Mutations at the interface of a minibinder and an ACT domain-containing protein

The target is an ACT domain-containing protein from an Actinomycetota bacterium.

Target sequence: MREFTVTLANRPGQLAQLAKLLADHGVHLESLAAVALDGESIVRFLPQEPGLARRALDEAGLHYEEHPVLDTFVHGNTDALVELTEQLARAGVNIESMYLLHTNAEGRHFALIVDDTEAARSTLGT

Starting binder sequence: SSGRRAVVIQFPLSDDPEEVEEILSYTGEKLREIGDPELLALFERFAAVARRAAASGSQADFRELMRVGDELFRKLVEVAS

Modelled complex:
Amino acid sequence: MREFTVTLANRPGQLAQLAKLLADHGVHLESLAAVALDGESIVRFLPQEPGLARRALDEAGLHYEEHPVLDTFVHGNTDALVELTEQLARAGVNIESMYLLHTNAEGRHFALIVDDTEAARSTLGT
Amino acid sequence: SSGRRAVVIQFPLSDDPEEVEEILSYTGEKLREIGDPELLALFERFAAVARRAAASGSQADFRELMRVGDELFRKLVEVAS
């Protein structure tokens, strides 16, 4: 699973224009988030079709970055989430972002962006 | 890594109403901590469109969700900076 990031101009409608571009190329989104960080406005999204997303962005002349994403499952509720964060902390892994992907009767899937993906995978057994 | 200050709006794109409500609840809690009335009004509109988009699955509702989400995000950036 890959996270794409696109920096937007701070003008009305830029997010909607990006979403339309992706939809016009047949890209389906698992997740989308708008992020303001250090004076920049960034859209982060998780396409089901990363190849189509790359084509759409390349054809539009947009710059983008790709980041690995961990899909991790947390059983139950609050205590299990706290334990997840403590496990990563003990391994020296910093959580940079966390998004809810899916909920079911057994728990929740989260998308994690971390500073050390391989250490996180090893720690979480994913 | 140092503490990063990020302002985030996650868009609920699921057709499952329970997943939509969980994403909206998480965002709503963060926005209520800020307490700006115009921001909260925009969030309520965003939430209403998100619920409609999940129910309809239509392109028009998806476009409206992106439009209202853009307005919400821009207001959030303004009041949080």

All structures and binding effects described here are computed estimates that only experiments could confirm.

The first round changes F to L at position 11, in the loop after the binder's first strand. Where this mutation is made, predicted affinity falls steeply. Phenylalanine rests against target L15 and L32, and its backbone hydrogen-bonds to that of L32. Leucine keeps its hold on target L32 but no longer reaches L15, which suggests that the smaller side chain cannot cover this hydrophobic patch. The starting design remains the incumbent, the best design so far.

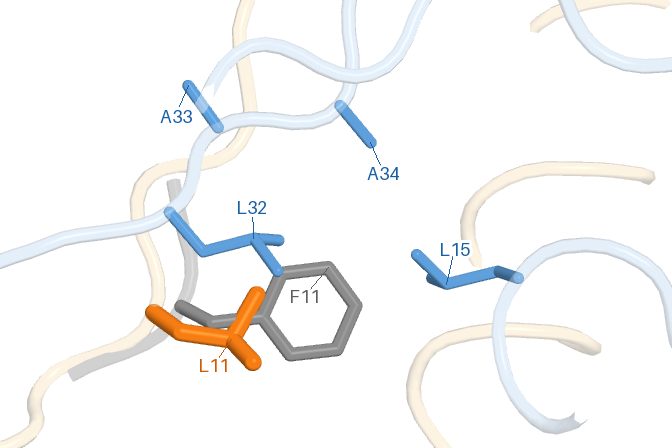
F to L at binder position 11, with the old side chain gray, the new one orange, and target L15, L32, A33 and A34 blue. Here and below, any dashes link polar atoms that lie close in one sampled model; the description keeps to bonds found in a majority of the models.

The next round changes E to K at position 19, in the binder's first helix. The variant is predicted to associate with the target less readily than the incumbent. Glutamate hydrogen-bonds to target H102 and the backbone of T103, whereas lysine only grazes target L101. The salt bridge from binder E22 to target R108 also disappears. Lysine's charged amine cannot accept hydrogen bonds, a likely reason for the loss, and glutamate stays.

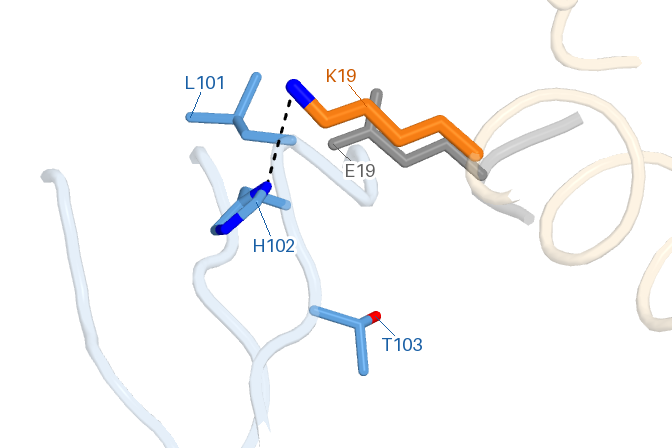
E to K at binder position 19, beside target L101, H102 and T103.

Round three changes L to R at binder loop position 13. Think of this mutation as a downgrade to predicted binding. Leucine lies against target L29 and S31, while arginine merely brushes these and E30. A long, charged side chain seems a poor substitute for compact nonpolar packing, even with a target glutamate nearby. Leucine is retained.

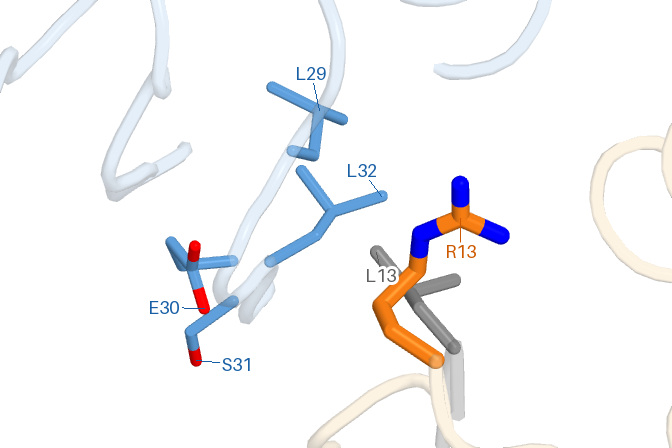
L to R at binder position 13, with target L29, E30, S31 and L32.

Round four changes I to K at position 9, in the binder's first strand. The sequence containing it is predicted to bind far more loosely. Isoleucine's backbone pairs with that of target A34, but the lysine variant cannot be placed reliably on the target, so its contacts are unknown. One possibility is that a charge disrupts nonpolar packing around the strand. The mutation is dropped.

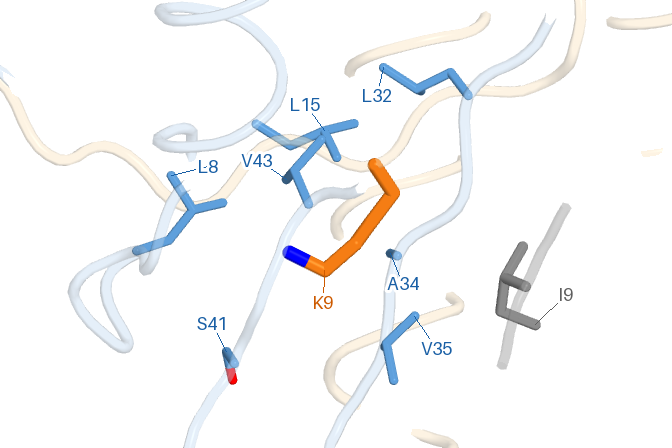
I to K at binder position 9, laid onto the earlier design's pose near target L15, L32 and A34.

Round five changes V to Y at position 77, in the binder's third helix. This variant is expected to bind less tightly than the incumbent. Valine only skims target A36, while tyrosine presses against it and hydrogen-bonds to the backbone of target G39. However, binder M66 loses its packing with target L15 and L32. The bulky ring may gain its local contacts by unsettling the rest of the helix, and valine stays.

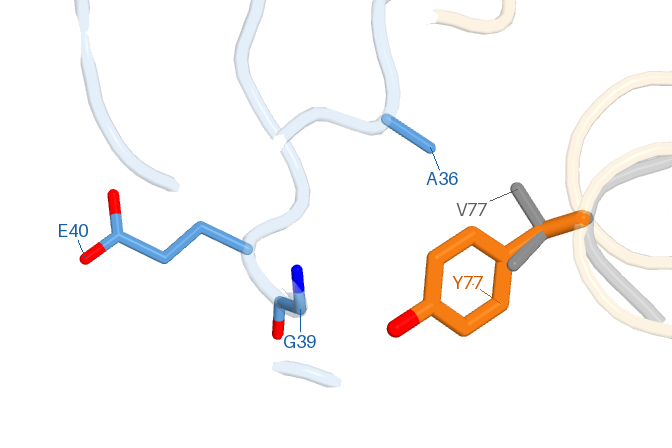
V to Y at binder position 77, near target A36, G39 and E40.

Round six changes F to W at position 73, on the same helix. Once tryptophan is in the sequence, computed affinity is lower. Phenylalanine covers target A34, V35, A36 and S41. Tryptophan leaves A36, extends to target L15, I42 and V43, and hydrogen-bonds to the V35 backbone, while binder M66 loses target L32. The larger ring touches more but may crowd the site. The incumbent stands.

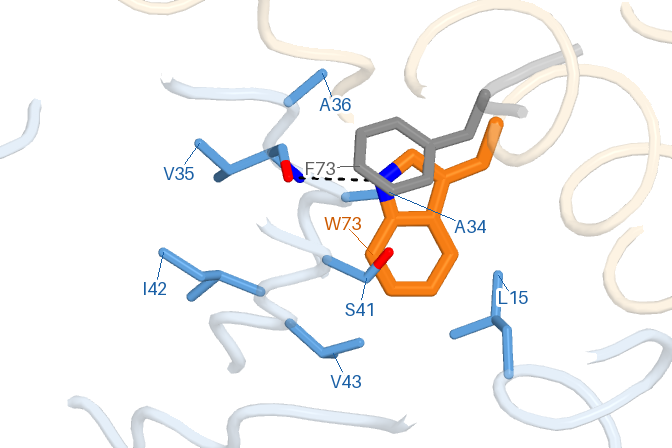
F to W at binder position 73, among target L15, A34 to A36 and S41 to V43.

Round seven changes F to H at position 73 and R to H at position 74. Where both mutations are made, predicted affinity climbs. Binder H73 keeps phenylalanine's packing partners and adds a hydrogen bond to target S41. Binder H74 gives up arginine's hydrogen bond to target N10 and rests on R11 as well as P12. Elsewhere, binder D70 gains hydrogen bonds to the backbone of target Q14 and A16, and binder A6 meets target L37. Neither mutation can be credited alone, and both pass into the new incumbent.

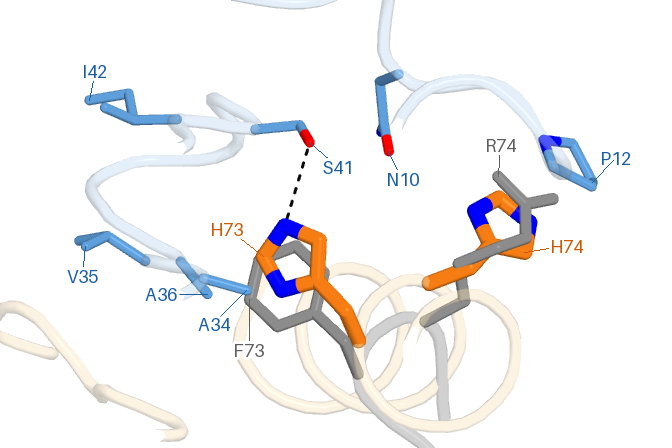
F to H at binder position 73 and R to H at 74, with target N10, P12, A34 to A36 and S41.

Round eight changes Q to H at position 10, in the binder's first strand. The variant is modelled to associate more readily than the incumbent. Glutamine lies against target Y99 and hydrogen-bonds to the L100 backbone, while histidine makes only glancing contact with target L32, A33, M98 and Y99. Binder I23 and M66 also lose packing, so the contacts do not explain the gain. H10 is carried forward.

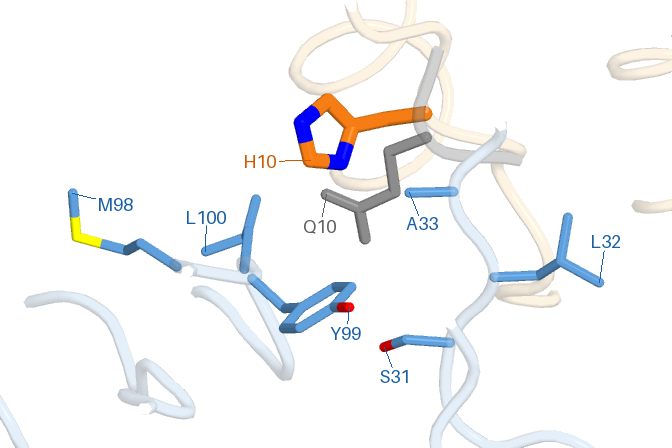
Q to H at binder position 10, near target L32, A33, M98, Y99 and L100.

Round nine changes E to Y at position 19. This counts as a downgrade to predicted binding. Tyrosine spreads over target L100, L101 and H102 and hydrogen-bonds to the L100 backbone, but glutamate's bonds to H102 and T103 are gone. Together with the lysine result, this suggests that those particular polar bonds matter more than added surface. Glutamate is kept.

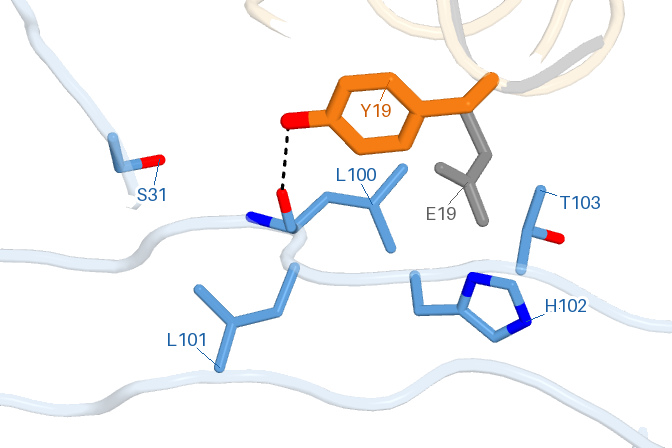
E to Y at binder position 19, alongside target L100 to T103.

Round ten changes H to E at position 10 and L to T at position 13. The sequence containing both is predicted to bind much more loosely. Glutamate, like the histidine it replaces, hardly engages the target. Threonine hydrogen-bonds to the backbone of target E30 but forfeits leucine's packing against L29 and S31. That loss echoes the arginine variant, although the new charge at position 10 may also contribute. Neither mutation is kept.

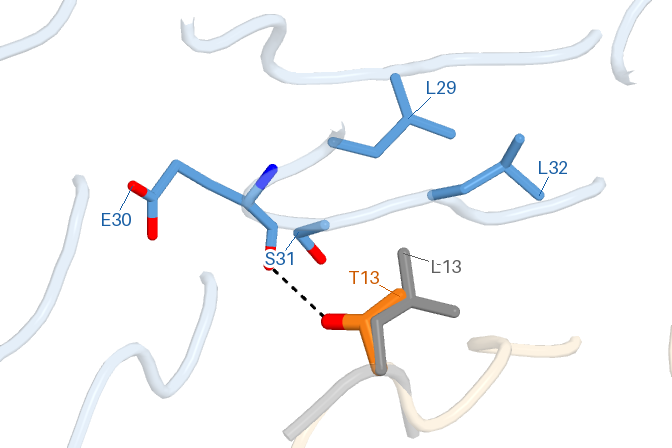
L to T at binder position 13, with target L29, E30, S31 and L32.

Round eleven changes E to D at position 18, in the binder's first helix. This variant is expected to bind about as tightly as the incumbent. Glutamate just reaches target T103, and the shorter aspartate has no lasting contact. The position appears peripheral, with little to lose from shortening the acid, and the incumbent is unchanged.

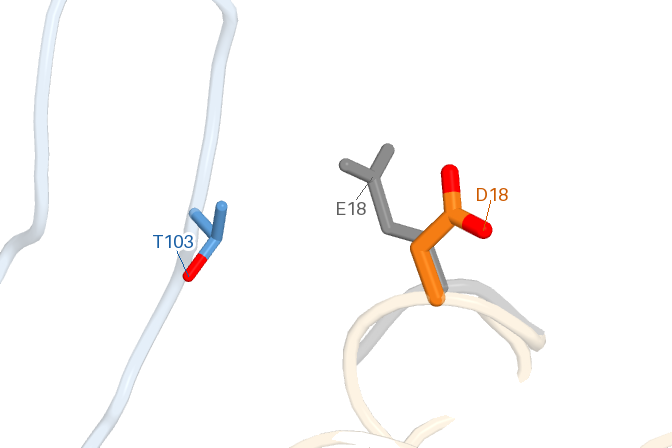
E to D at binder position 18, near target T103.

Round twelve changes A to M at position 6, just before the binder's first strand, and D to A at position 70, in its third helix. Once both are in place, computed affinity is far lower. Methionine adds target V35 to alanine's contact with L37. Aspartate hydrogen-bonds to the backbone of target G13, Q14, L15 and A16, whereas alanine only leans on L15. These residues lie at the start of a target helix, where exposed backbone NH groups suit a carboxylate. Losing that cap is the likelier cause, though the pair does not isolate it. Both mutations are dropped.

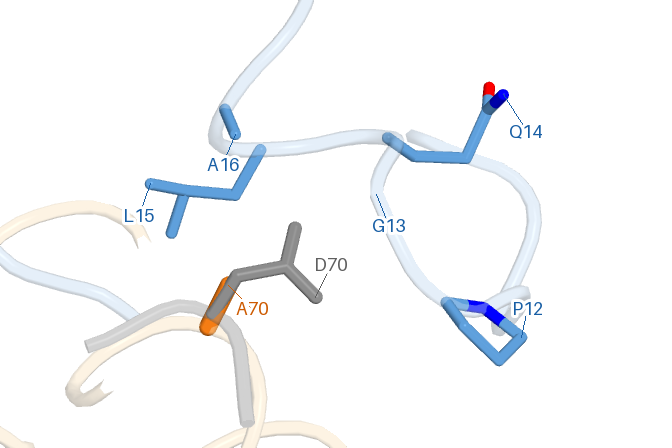
D to A at binder position 70, facing target P12 to A16.

Round thirteen changes D to E at position 70. With this mutation, the binder's predicted affinity declines. Glutamate still bonds to the backbone of target G13, Q14 and L15, but loses A16 and settles against P12, which binder H74 no longer covers. Because the charge is the same, the extra methylene probably spoils the geometry of the cap. Aspartate stays.

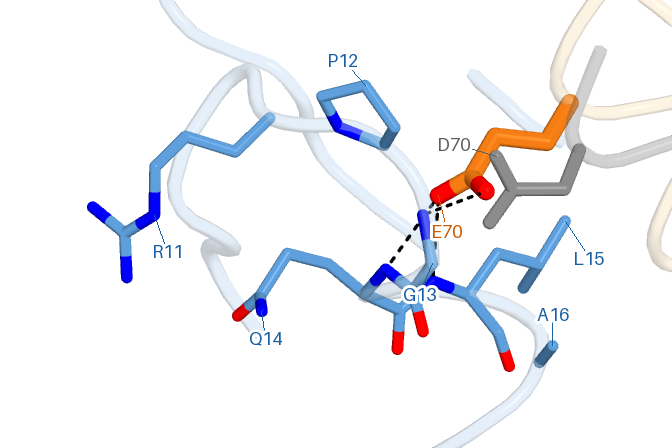
D to E at binder position 70, facing target R11 to A16.

Round fourteen changes D to Y at position 70. The variant is predicted to associate far less readily than the incumbent. Tyrosine lies against target L8, L15 and S41 and hydrogen-bonds to the A9 backbone, abandoning all of aspartate's bonds to the helix start. Binder H73 also loses its packing against target S41. Aromatic bulk apparently cannot replace the cap, and the incumbent stands.

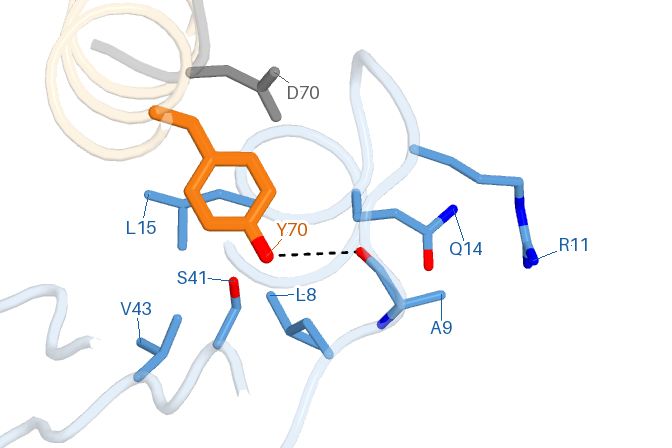
D to Y at binder position 70, among target L8, A9, L15 and S41.

Round fifteen changes D to F at binder loop position 15 and H to F at position 73. Think of the pair as a downgrade to modelled binding. Neither residue at position 15 holds a steady contact with the target. At 73, phenylalanine keeps histidine's packing partners but lacks the hydrogen bond to target S41. Binder L76 and V77 lose their packing against target A36, and V77 also leaves target G39. The larger ring may prop the helix away, although an indirect effect of position 15 cannot be excluded. Neither mutation is adopted.

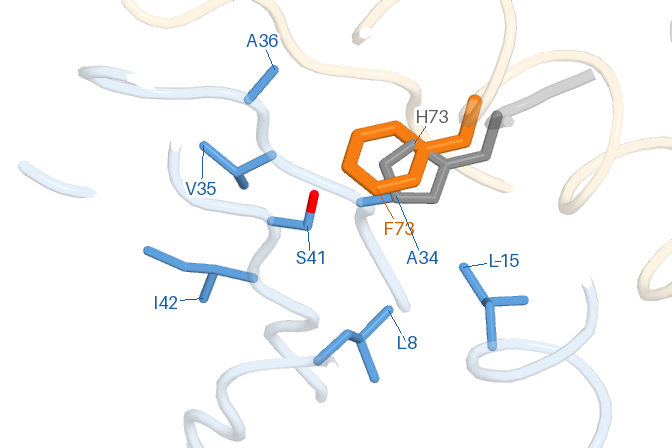
H to F at binder position 73, with target A34, V35, A36 and S41.

Round sixteen changes I to A at position 9. The sequence containing it is expected to bind far more loosely. The backbone hydrogen bond to target A34 survives, so the contacts offer no direct explanation. Isoleucine's branched, nonpolar side chain favors strand structure, and it may support this strand in a way that neither alanine nor lysine can. Isoleucine is retained.

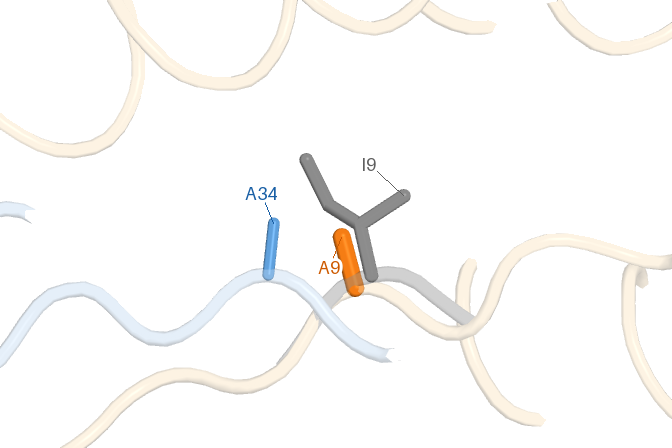
I to A at binder position 9, opposite target A34.

Round seventeen changes H to L at position 73. This variant is predicted to bind more tightly than the incumbent. Leucine fits against target A34, A36 and S41, without histidine's V35 contact or hydrogen bond to S41, and binder I23 regains target L100. That hydrogen bond therefore seems dispensable. Across the residues tried here, modest size looks more useful than polarity, and leucine may also be cheaper to bury than histidine. L73 joins the incumbent.

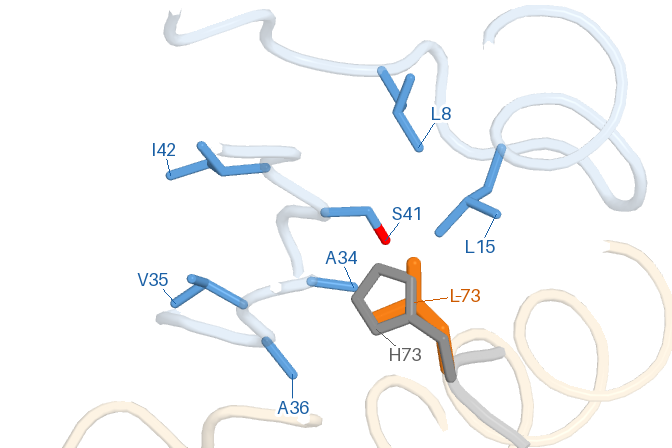
H to L at binder position 73, with target A34, V35, A36 and S41.

Round eighteen changes R to Y at position 5 and F to Y at position 11, in the loops flanking the binder's first strand. Once both are in the sequence, predicted affinity is far lower. Position 5 only grazes the target with either residue. Binder Y11 keeps phenylalanine's contacts with target L15 and L32, while binder E19, E22 and I23 each lose some packing. A hydroxyl may be costly on this hydrophobic patch, but the local contacts do not settle which mutation is responsible. Both are discarded.

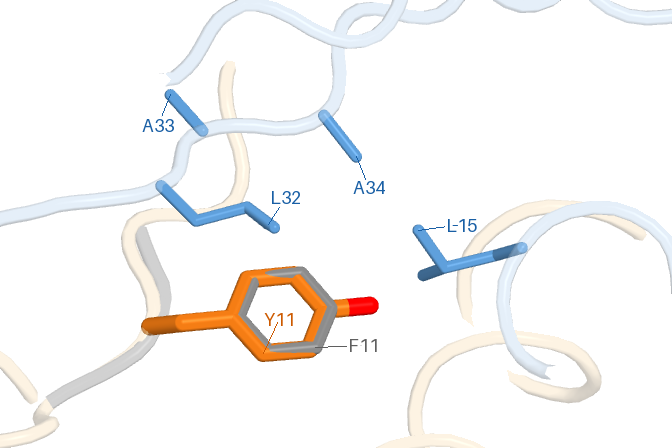
F to Y at binder position 11, beside target L15, L32, A33 and A34.

The best design overall comes from round seventeen and carries Q to H at position 10, F to L at position 73 and R to H at position 74. It is predicted to bind far better than the starting design, and its interface is modelled with confidence.

Final binder sequence: SSGRRAVVIHFPLSDDPEEVEEILSYTGEKLREIGDPELLALFERFAAVARRAAASGSQADFRELMRVGDELLHKLVEVAS

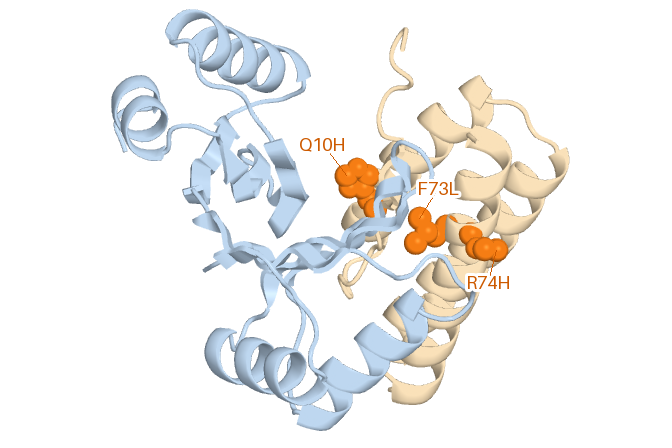
The final complex, with the target pale blue, the binder pale orange and the side chains that differ from the start as orange spheres.

Against this target, the predictions favor a binder strand whose positions 7 and 9 pair with the backbone of target A36 and A34, with isoleucine at 9 in preference to alanine or lysine. After the strand, they favor phenylalanine at 11 to span target L15 and L32, and leucine at 13 against target L29 and S31. Histidine is preferred to glutamine at 10, for reasons the contacts leave unclear. The polar anchors appear to be acidic: glutamate at 19 for target H102 and T103, and especially a short aspartate at 70 for the target backbone from G13 onward.

Along the rest of the binder's third helix, the predictions favor moderate size, with leucine at 73 and valine at 77, while histidine at 74 is supported only as part of a pair. They argue against large aromatic rings at 70, 73 and 77, positive charges at 9, 13 and 19, and lengthening the acid at 70. Added contacts tend not to improve predicted binding when they come at the expense of a polar anchor or neighboring packing.